Nanobody variants against a Solitalea acyl carrier protein

The starting design is a 113-residue nanobody that sits against a largely helical face of an acyl carrier protein from Solitalea, using all three CDRs and part of its framework. The structures and binding effects described here are a prediction model's estimates, plausible but never measured.

Target sequence: MNNTEKLINVFSNALGINKEKVNEQLSYQSVKQWDSMAHMVLVAEIEDSFNINIQDKDITQMDTFGNTRNLLEKYNVQFD

Starting design: QVQLQESGGGLVQPGGSLRLSCAASGTTFSLEILGWYRQAPGKERELVASINRDGSAKYAESVEGRFTISRDNVKNTLYLQMNSLKPEDTAMYYCRDFNSKSWGQGTQVTVSS

Backbone model:
Amino acid sequence: MNNTEKLINVFSNALGINKEKVNEQLSYQSVKQWDSMAHMVLVAEIEDSFNINIQDKDITQMDTFGNTRNLLEKYNVQFD
Amino acid sequence: QVQLQESGGGLVQPGGSLRLSCAASGTTFSLEILGWYRQAPGKERELVASINRDGSAKYAESVEGRFTISRDNVKNTLYLQMNSLKPEDTAMYYCRDFNSKSWGQGTQVTVSS
């Protein structure tokens, strides 16, 4: 499983949405499932899946799937 | 700084019920978002349910309608009421505080056929 597919799975599970809804248009509060509670769960699930610790200042930048993916490269998570 | 201790696991027959508890202690903590995870033999740990301080809860599809997460904000205790238990629910159950990223040590739930 590549890191893109792994990240899609993390979003799907943490937000409780189908994988097909996980795309570049998916943003914080664009679906009801991505609220503040789900955001905190999402951060924790990403940290666990990629074995990283995301700084508090970066958490607010994780406002879309795409921005999240780009941020994770800062933490040495490589996407194709 | 936050310590979590699960209890209430055990052996139960299919269709039975168990209630798990998780007591939080420590010097400082907010306990804004709490959750239950489980890990079955040979499987990855999975989120079962989560709850915020105001009582809003989310559930994994596999347990929705059978499990109920709740919390007592005075006692700083998290609960998982598990009804209609199935052999597939056999796992080590962990509580988690998402704010401190703390985990409990786990409590075993075994549903024997």
């Amino acid at each position: 499983m590549n890191n893109t597919e792994k990240l899609i799975n993390v979003f799907s599970n943490a937000l409780g949405i189908n994988k097909e809804k996980v795309n570049e248009q998916l943003s914080y509060q664009s679906v009801k499932q991505w609220d503040s509670m789900a955001h905190m769960v999402l951060v924790a699930e990403i940290e666990d899946s990629f074995n990283i610790n995301i700084q508090d200042k970066d958490i607010t930048q994780m406002d879309t799937f795409g921005n999240t993916r780009n941020l994770l490269e800062k933490y040495n998570v490589q996407f194709d | 700084q936050v310590q979590l201790q699960e209890s209430g696991g055990g052996l139960v027959q299919p269709g039975g019920s168990l209630r798990l508890s998780c007591a939080a202690s420590g010097t400082t903590f907010s306990l804004e978002i709490l959750g239950w995870y489980r890990q079955a033999p040979g499987k990855e740990r999975e989120l079962v349910a989560s709850i915020n301080r105001d009582g809003s809860a989310k559930y994994a599809e596999s347990v929705e309608g059978r499990f109920t997460i709740s919390r007592d904000n005075v006692k700083n205790t998290l609960y998982l009421q598990m009804n209609s238990l199935k052999p597939e629910d056999t796992a080590m159950y962990y509580c988690r505080d998402f704010n401190s990223k703390s985990w409990g040590q786990g409590t075993q739930v075994t549903v024997s056929s």

Numbering is sequential along each chain and follows no antibody scheme. The binder's I33 in CDR1 rests on target M37 and M40, N52 in CDR2 lies against M37, and F98 in CDR3 covers target V41 and A44. Around this hydrophobic patch, binder K58, R96 and K101 form salt bridges with target D35, D48 and E47, respectively, while framework Y37 hydrogen-bonds to target E45. Each mutant changes only the binder and is compared with the current lead, initially the starting design.

The first mutant, S56T+R96Y, alters a CDR2 serine that grazes target M37 and the CDR3 arginine paired with target D48. Predicted affinity decreases, and no reliable pose emerges. Tyrosine cannot supply the positive charge for a salt bridge, which is a likely cost, although the threonine may also contribute.

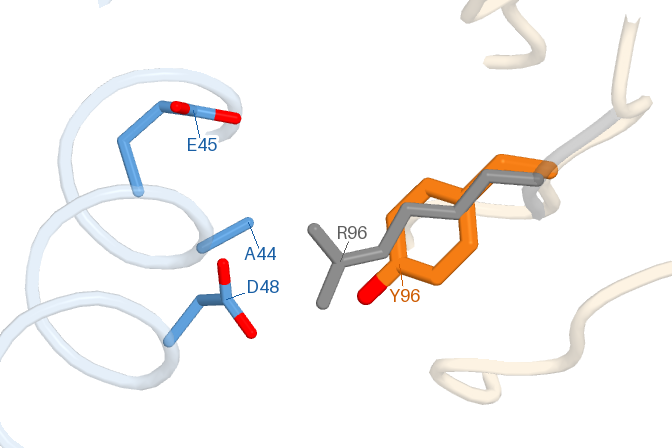
R96Y beside target A44, E45 and D48, with the old side chain gray, the new one orange and target residues blue. Each close-up shows one of several predicted models, with close polar atoms joined by dashes; some don't hold up in repeat predictions, and the text doesn't count them.

S50V+R96L replaces the same arginine along with a CDR2 serine in light contact with target M37 and V41. This mutant ranks worse than the start. Its placement is uncertain, but any hydrophobic contact the valine might add seems insufficient to offset an uncharged leucine opposite D48.

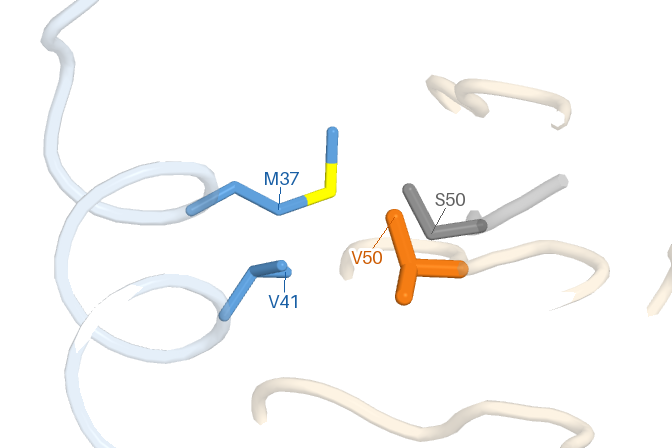
S50V near target M37 and V41.

In N52F+S56R, both changes fall in CDR2, where the asparagine lies against target M37 and the serine just reaches it. The calculation disfavors the pair and leaves the new contacts unresolved. Two much larger side chains may be hard to fit around one methionine.

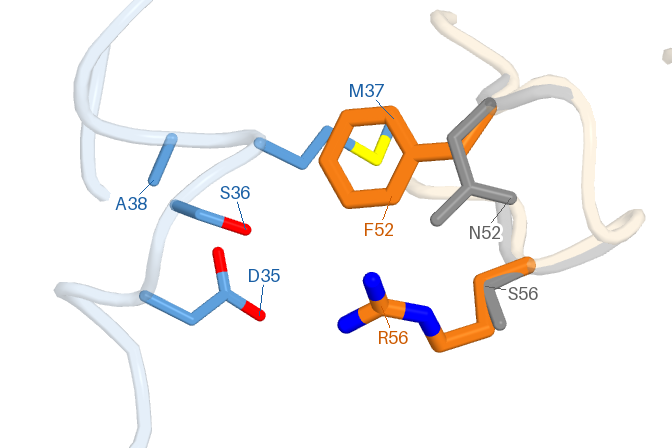
N52F+S56R laid onto the current lead's pose, with target D35, S36, M37 and A38.

N52F+N99L combines that phenylalanine with a change to a CDR3 asparagine that brushes target M40. The mutant is predicted to bind more weakly and has no dependable pose. Adding hydrophobic groups near methionines is apparently not enough, perhaps because their shapes do not match the available space.

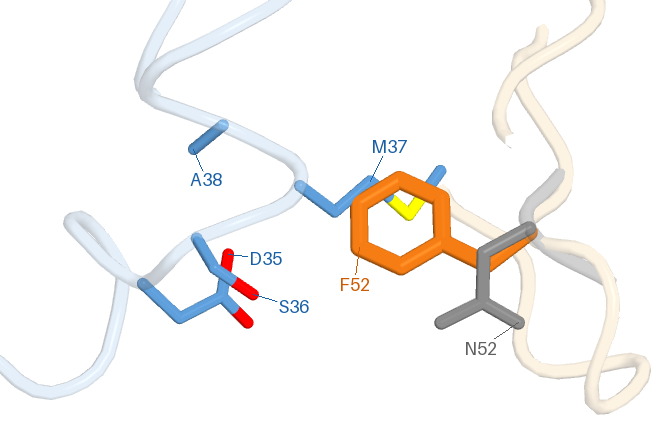
N52F overlaid on the current lead's pose, near target D35 through A38.

F98Q+K101N puts amides in place of the ring covering target V41 and A44 and the lysine paired with target E47. Predicted affinity decreases sharply. The model cannot place this binder with confidence, but the changes remove both a hydrophobic surface and a complementary charge, and either loss could matter.

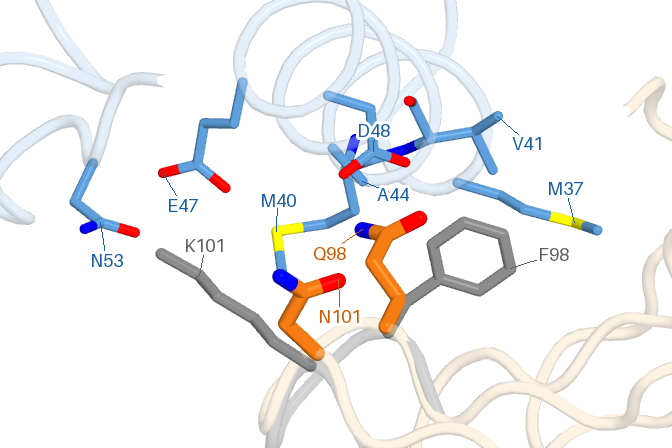
F98Q+K101N laid onto the current lead's pose, with target residues including V41, A44 and E47.

K58V+R96L exchanges two basic residues for aliphatic ones. In the current lead, K58 pairs with target D35 and leans on M37, while R96 pairs with target D48. The mutant underperforms in silico, with no well-defined binding mode. Neither replacement can form a salt bridge, so two target carboxylates probably lose their partners.

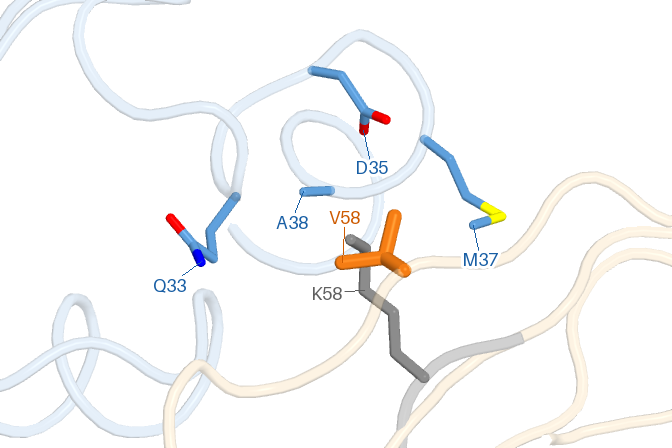
K58V near target Q33, D35, M37 and A38.

With N52F+S56T, the asparagine resting on target M37 again becomes aromatic, while the serine at the edge of that methionine gains only a methyl group. The result ranks worse, and its geometry is unsettled. N52F has now fared poorly with three different partners, which casts suspicion on the phenylalanine without isolating it.

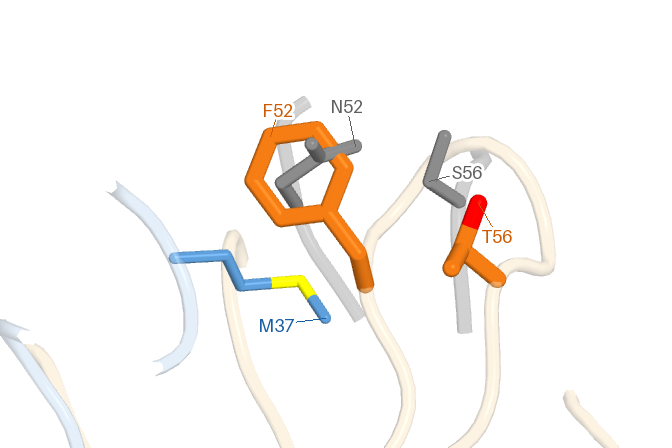
N52F+S56T beside target M37.

I51Y+N52I changes adjacent CDR2 residues, of which the isoleucine skims target M37 and the asparagine sits more fully against it. Predicted binding is weaker, and there is no trustworthy structure to inspect. Position 52 may prefer its small polar side chain, or the bulky tyrosine may disturb the loop.

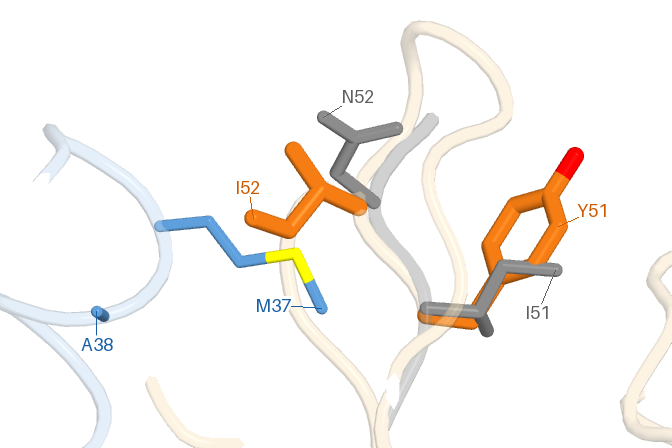
I51Y+N52I superimposed on the current lead's pose, with target M37 and A38.

F98S is a single change to the residue lying across target V41 and A44. It ranks far worse than the start and yields no convincing pose. Here the effect belongs to one position: a small polar serine presumably leaves bare the hydrophobic helix surface that the ring covers.

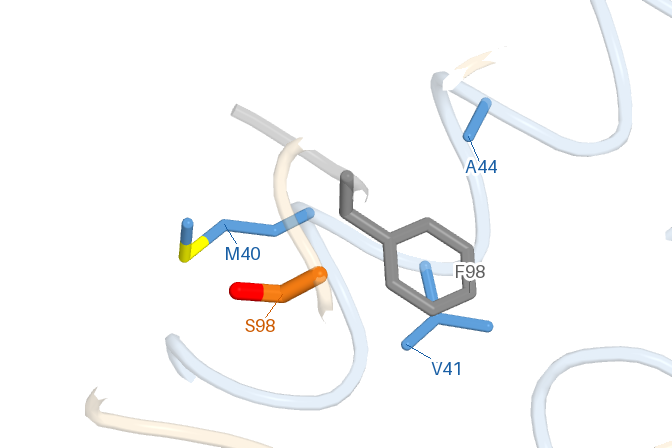
F98S near target M40, V41 and A44.

K58T+R96L replaces the partners of target D35 and D48, this time with a small polar residue at 58. The calculation strongly disfavors it. Its contacts cannot be assigned, but the loss of two positive charges against an acidic face is a likely cause, and threonine offers less reach toward target M37 than lysine does.

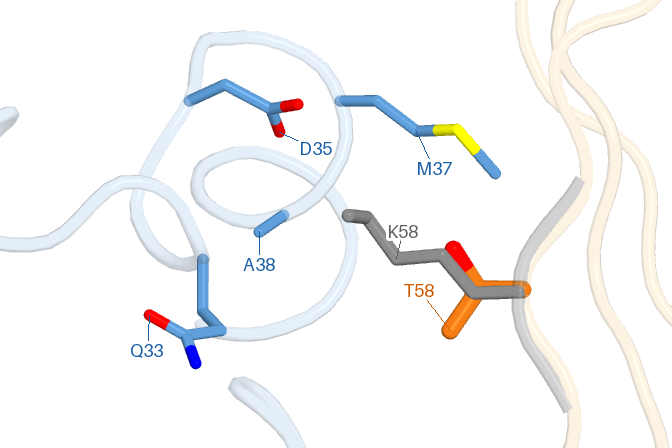
K58T laid onto the current lead's pose, with target Q33, D35, M37 and A38.

E32L+S56I alters a CDR1 glutamate with no consistent target contact and the serine bordering target M37. Predicted affinity decreases, and the docking becomes uncertain. The starting contacts do not explain this, since neither residue contributes much directly.

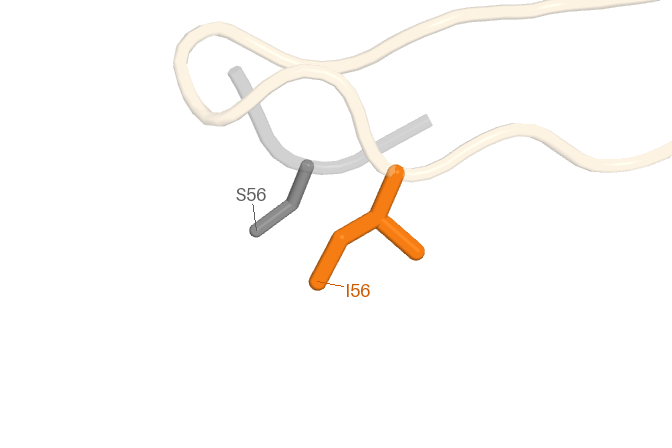
S56I, with no target residue close enough to be drawn.

K58W+K101R changes the lysines that pair with target D35 and E47, the first of which also touches M37. The mutant underperforms the start in silico and has no clear pose. Arginine preserves the charge at 101, whereas tryptophan removes it at 58 and adds bulk, making K58W the more likely liability.

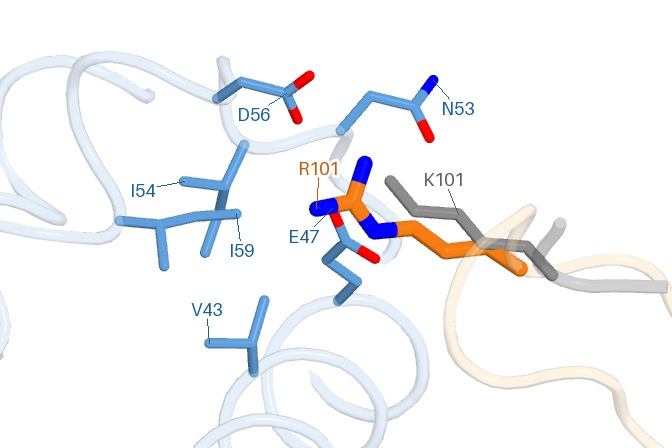
K101R among target residues including V43, E47 and N53.

F98W, on its own, enlarges the aromatic group over target V41 and A44. This mutant is predicted to bind much more weakly, and its position on the target is unreliable. With both serine and tryptophan costly here, the site appears to need phenylalanine's size and shape as well as its hydrophobicity.

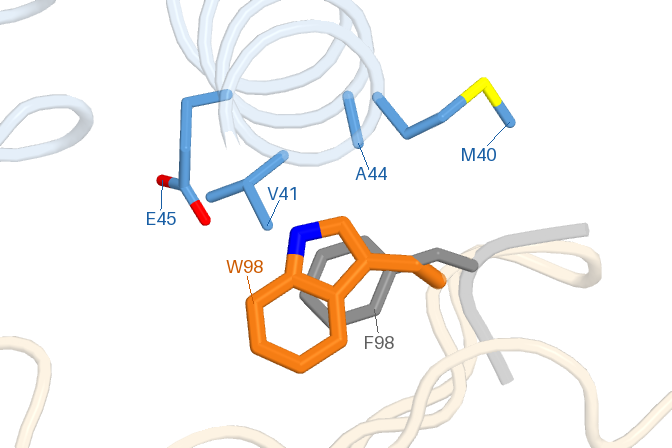
F98W beside target M40, V41, A44 and E45.

R96H+N99L substitutes the arginine paired with target D48 and the asparagine at the fringe of target M40. It ranks worse, without settling into a definite pose. Histidine is shorter than arginine and mostly uncharged at neutral pH, so it is probably a poor partner for D48, though the leucine's share is unknown.

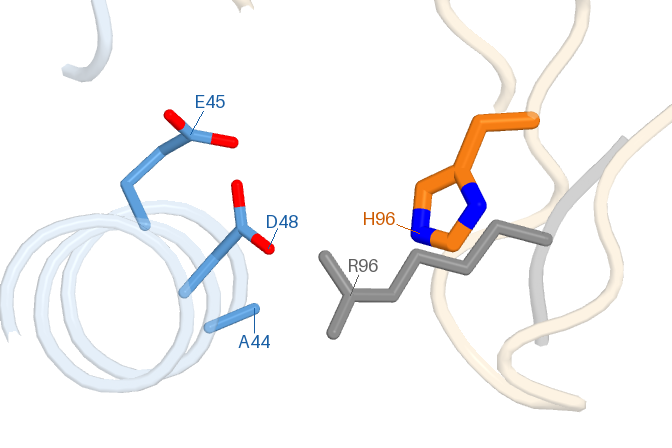
R96H near target A44, E45 and D48.

S56I+K101R brings together changes to the serine grazing target M37 and the lysine bridging to target E47. Predicted affinity increases, and this mutant becomes the current lead. I56 still makes only slight contact with M37, while R101 keeps the salt bridge and also packs against E47. The longer, broader arginine side chain may account for the gain. Both changes appeared earlier in disfavored pairs, which suggests that their partners there, E32L and K58W, were the burden.

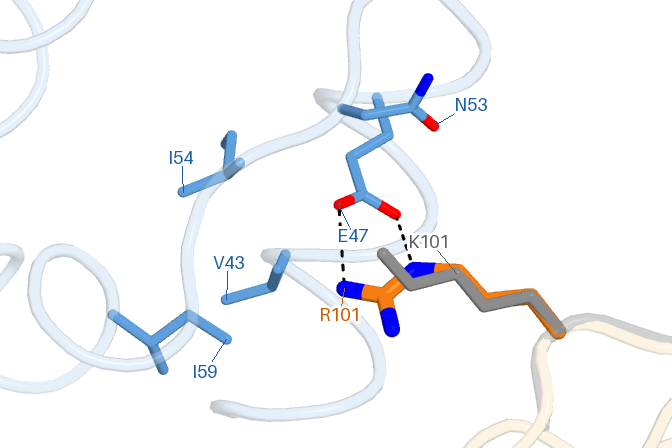
K101R with target V43, E47, N53, I54 and I59.

S50Y+I51G, made on that new lead, changes two CDR2 residues with marginal contacts, the serine to target M37 and V41 and the isoleucine to M37. The calculation favors the mutant, and both changes are carried forward. Y50 lies against target M37, A38 and V41 and hydrogen-bonds to the backbone of target A14. Elsewhere, binder I56 now settles onto M37 and K58 gains a hydrogen bond to the backbone of target Q33, while R101 loses its packing against E47 but retains the salt bridge. Tyrosine plausibly suits this spot because its ring covers hydrophobic surface and its hydroxyl reaches a polar partner. Glycine may let the loop adjust, but the two effects are not separated.

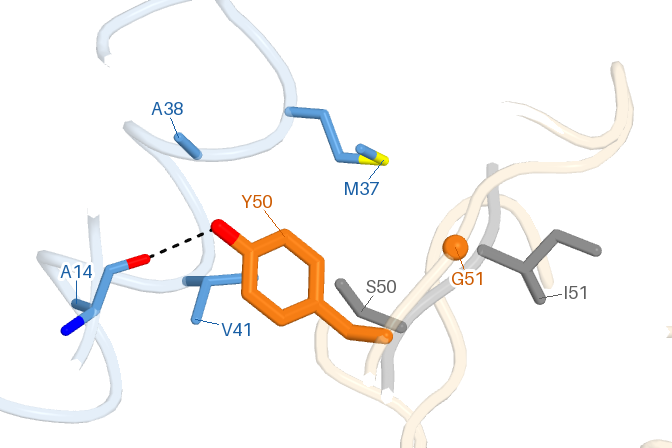
S50Y+I51G beside target A14, M37, A38 and V41.

K58R changes only the lysine that now pairs with target D35, leans on M37 and hydrogen-bonds to the Q33 backbone. The mutant is predicted to bind more tightly and takes over as the current lead. R58 keeps the D35 and M37 contacts but lacks the bond to Q33, so the contacts alone do not explain the gain. Its guanidinium group may meet the carboxylate with better geometry.

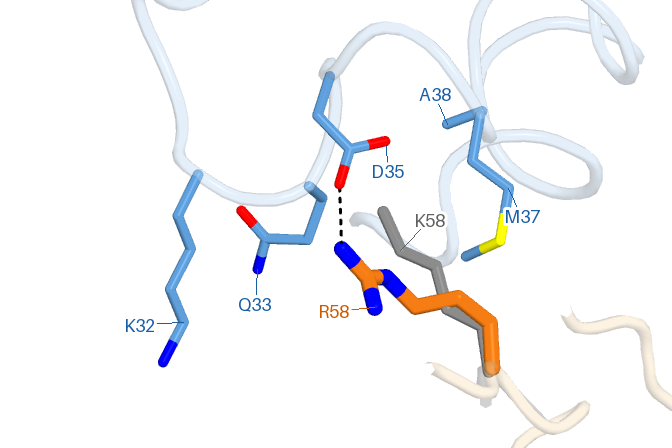
K58R near target K32, Q33, D35, M37 and A38.

Y50D+R96L replaces the tyrosine spanning target A14, M37, A38 and V41, together with the arginine paired with target D48. It ranks far worse than the current lead, and no credible pose results. The mutant gives up a ring and a salt bridge while bringing negative charge toward an acidic target, all of which could contribute.

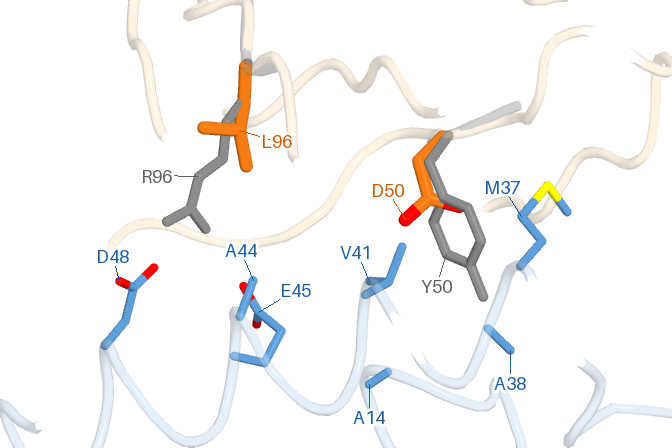
Y50D+R96L laid onto the current lead's pose, with target residues including A14, M37, V41 and D48.

F98W+R101M changes the ring on target V41 and A44 and the arginine that, in the current lead, touches A44 and pairs with target E47. Predicted affinity decreases steeply, and the binder shifts on the target. W98 contacts target V41 and E45, hydrogen-bonding to the latter, while M101 lies against target A44, E45 and D48. Binder Y37 leaves E45 for a hydrogen bond to the backbone of target N13, and the backbone of binder R45 also bonds to N13. Binder I33 gains contact with V41, but R58 comes off target M37. The new contacts evidently do not compensate, and the larger ring and missing E47 salt bridge may together displace a better-fitting arrangement.

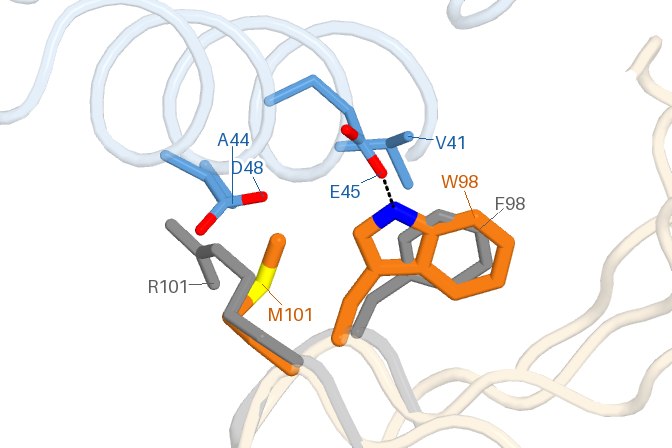
F98W+R101M with the old binder laid onto the new pose, beside target V41, A44, E45 and D48.

The best design of the series carries S50Y+I51G+S56I+K58R+K101R. It ranks far better than the start, and its interface is predicted with confidence.

Final design: QVQLQESGGGLVQPGGSLRLSCAASGTTFSLEILGWYRQAPGKERELVAYGNRDGIARYAESVEGRFTISRDNVKNTLYLQMNSLKPEDTAMYYCRDFNSRSWGQGTQVTVSS

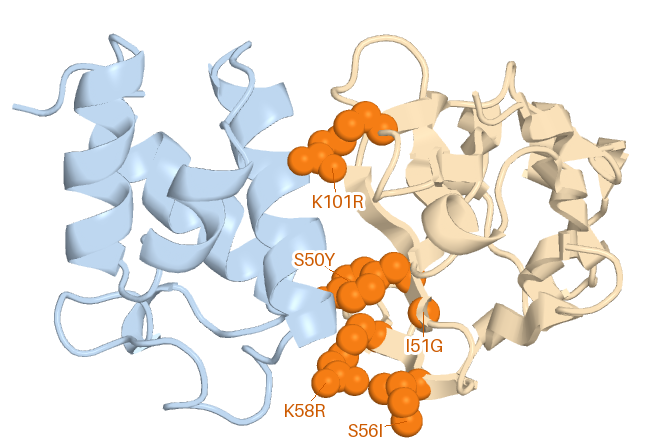
The whole final complex, with the target pale blue, the binder pale orange and side chains that differ from the start as orange spheres.

Against this target, the predictions favor closely fitted cover for the hydrophobic patch formed by M37, A38, M40, V41 and A44. On the binder, that means phenylalanine at 98, the clearest single requirement, and tyrosine at 50, which also reaches the target's A14 backbone and is favored in combination with glycine at 51. Binder I33, N52 and I56 complete the packing around target M37. The surrounding acids are best met by arginines at binder positions 58, 96 and 101, facing target D35, D48 and E47, with framework Y37 hydrogen-bonding to target E45. Binder I33 and Y37 are never varied, so their value is inferred from contacts alone.

The calculations argue against serine or tryptophan at 98, and they disfavor every mutant that removes a positive charge from 58, 96 or 101, puts a larger hydrophobic residue at 52, or places an acid at 50. Apart from position 98, those warnings rest on paired changes. Overall, the predictions favor a binder that keeps its positive charges opposite the acidic rim and adds hydrophobic bulk only where it fits the helix surface.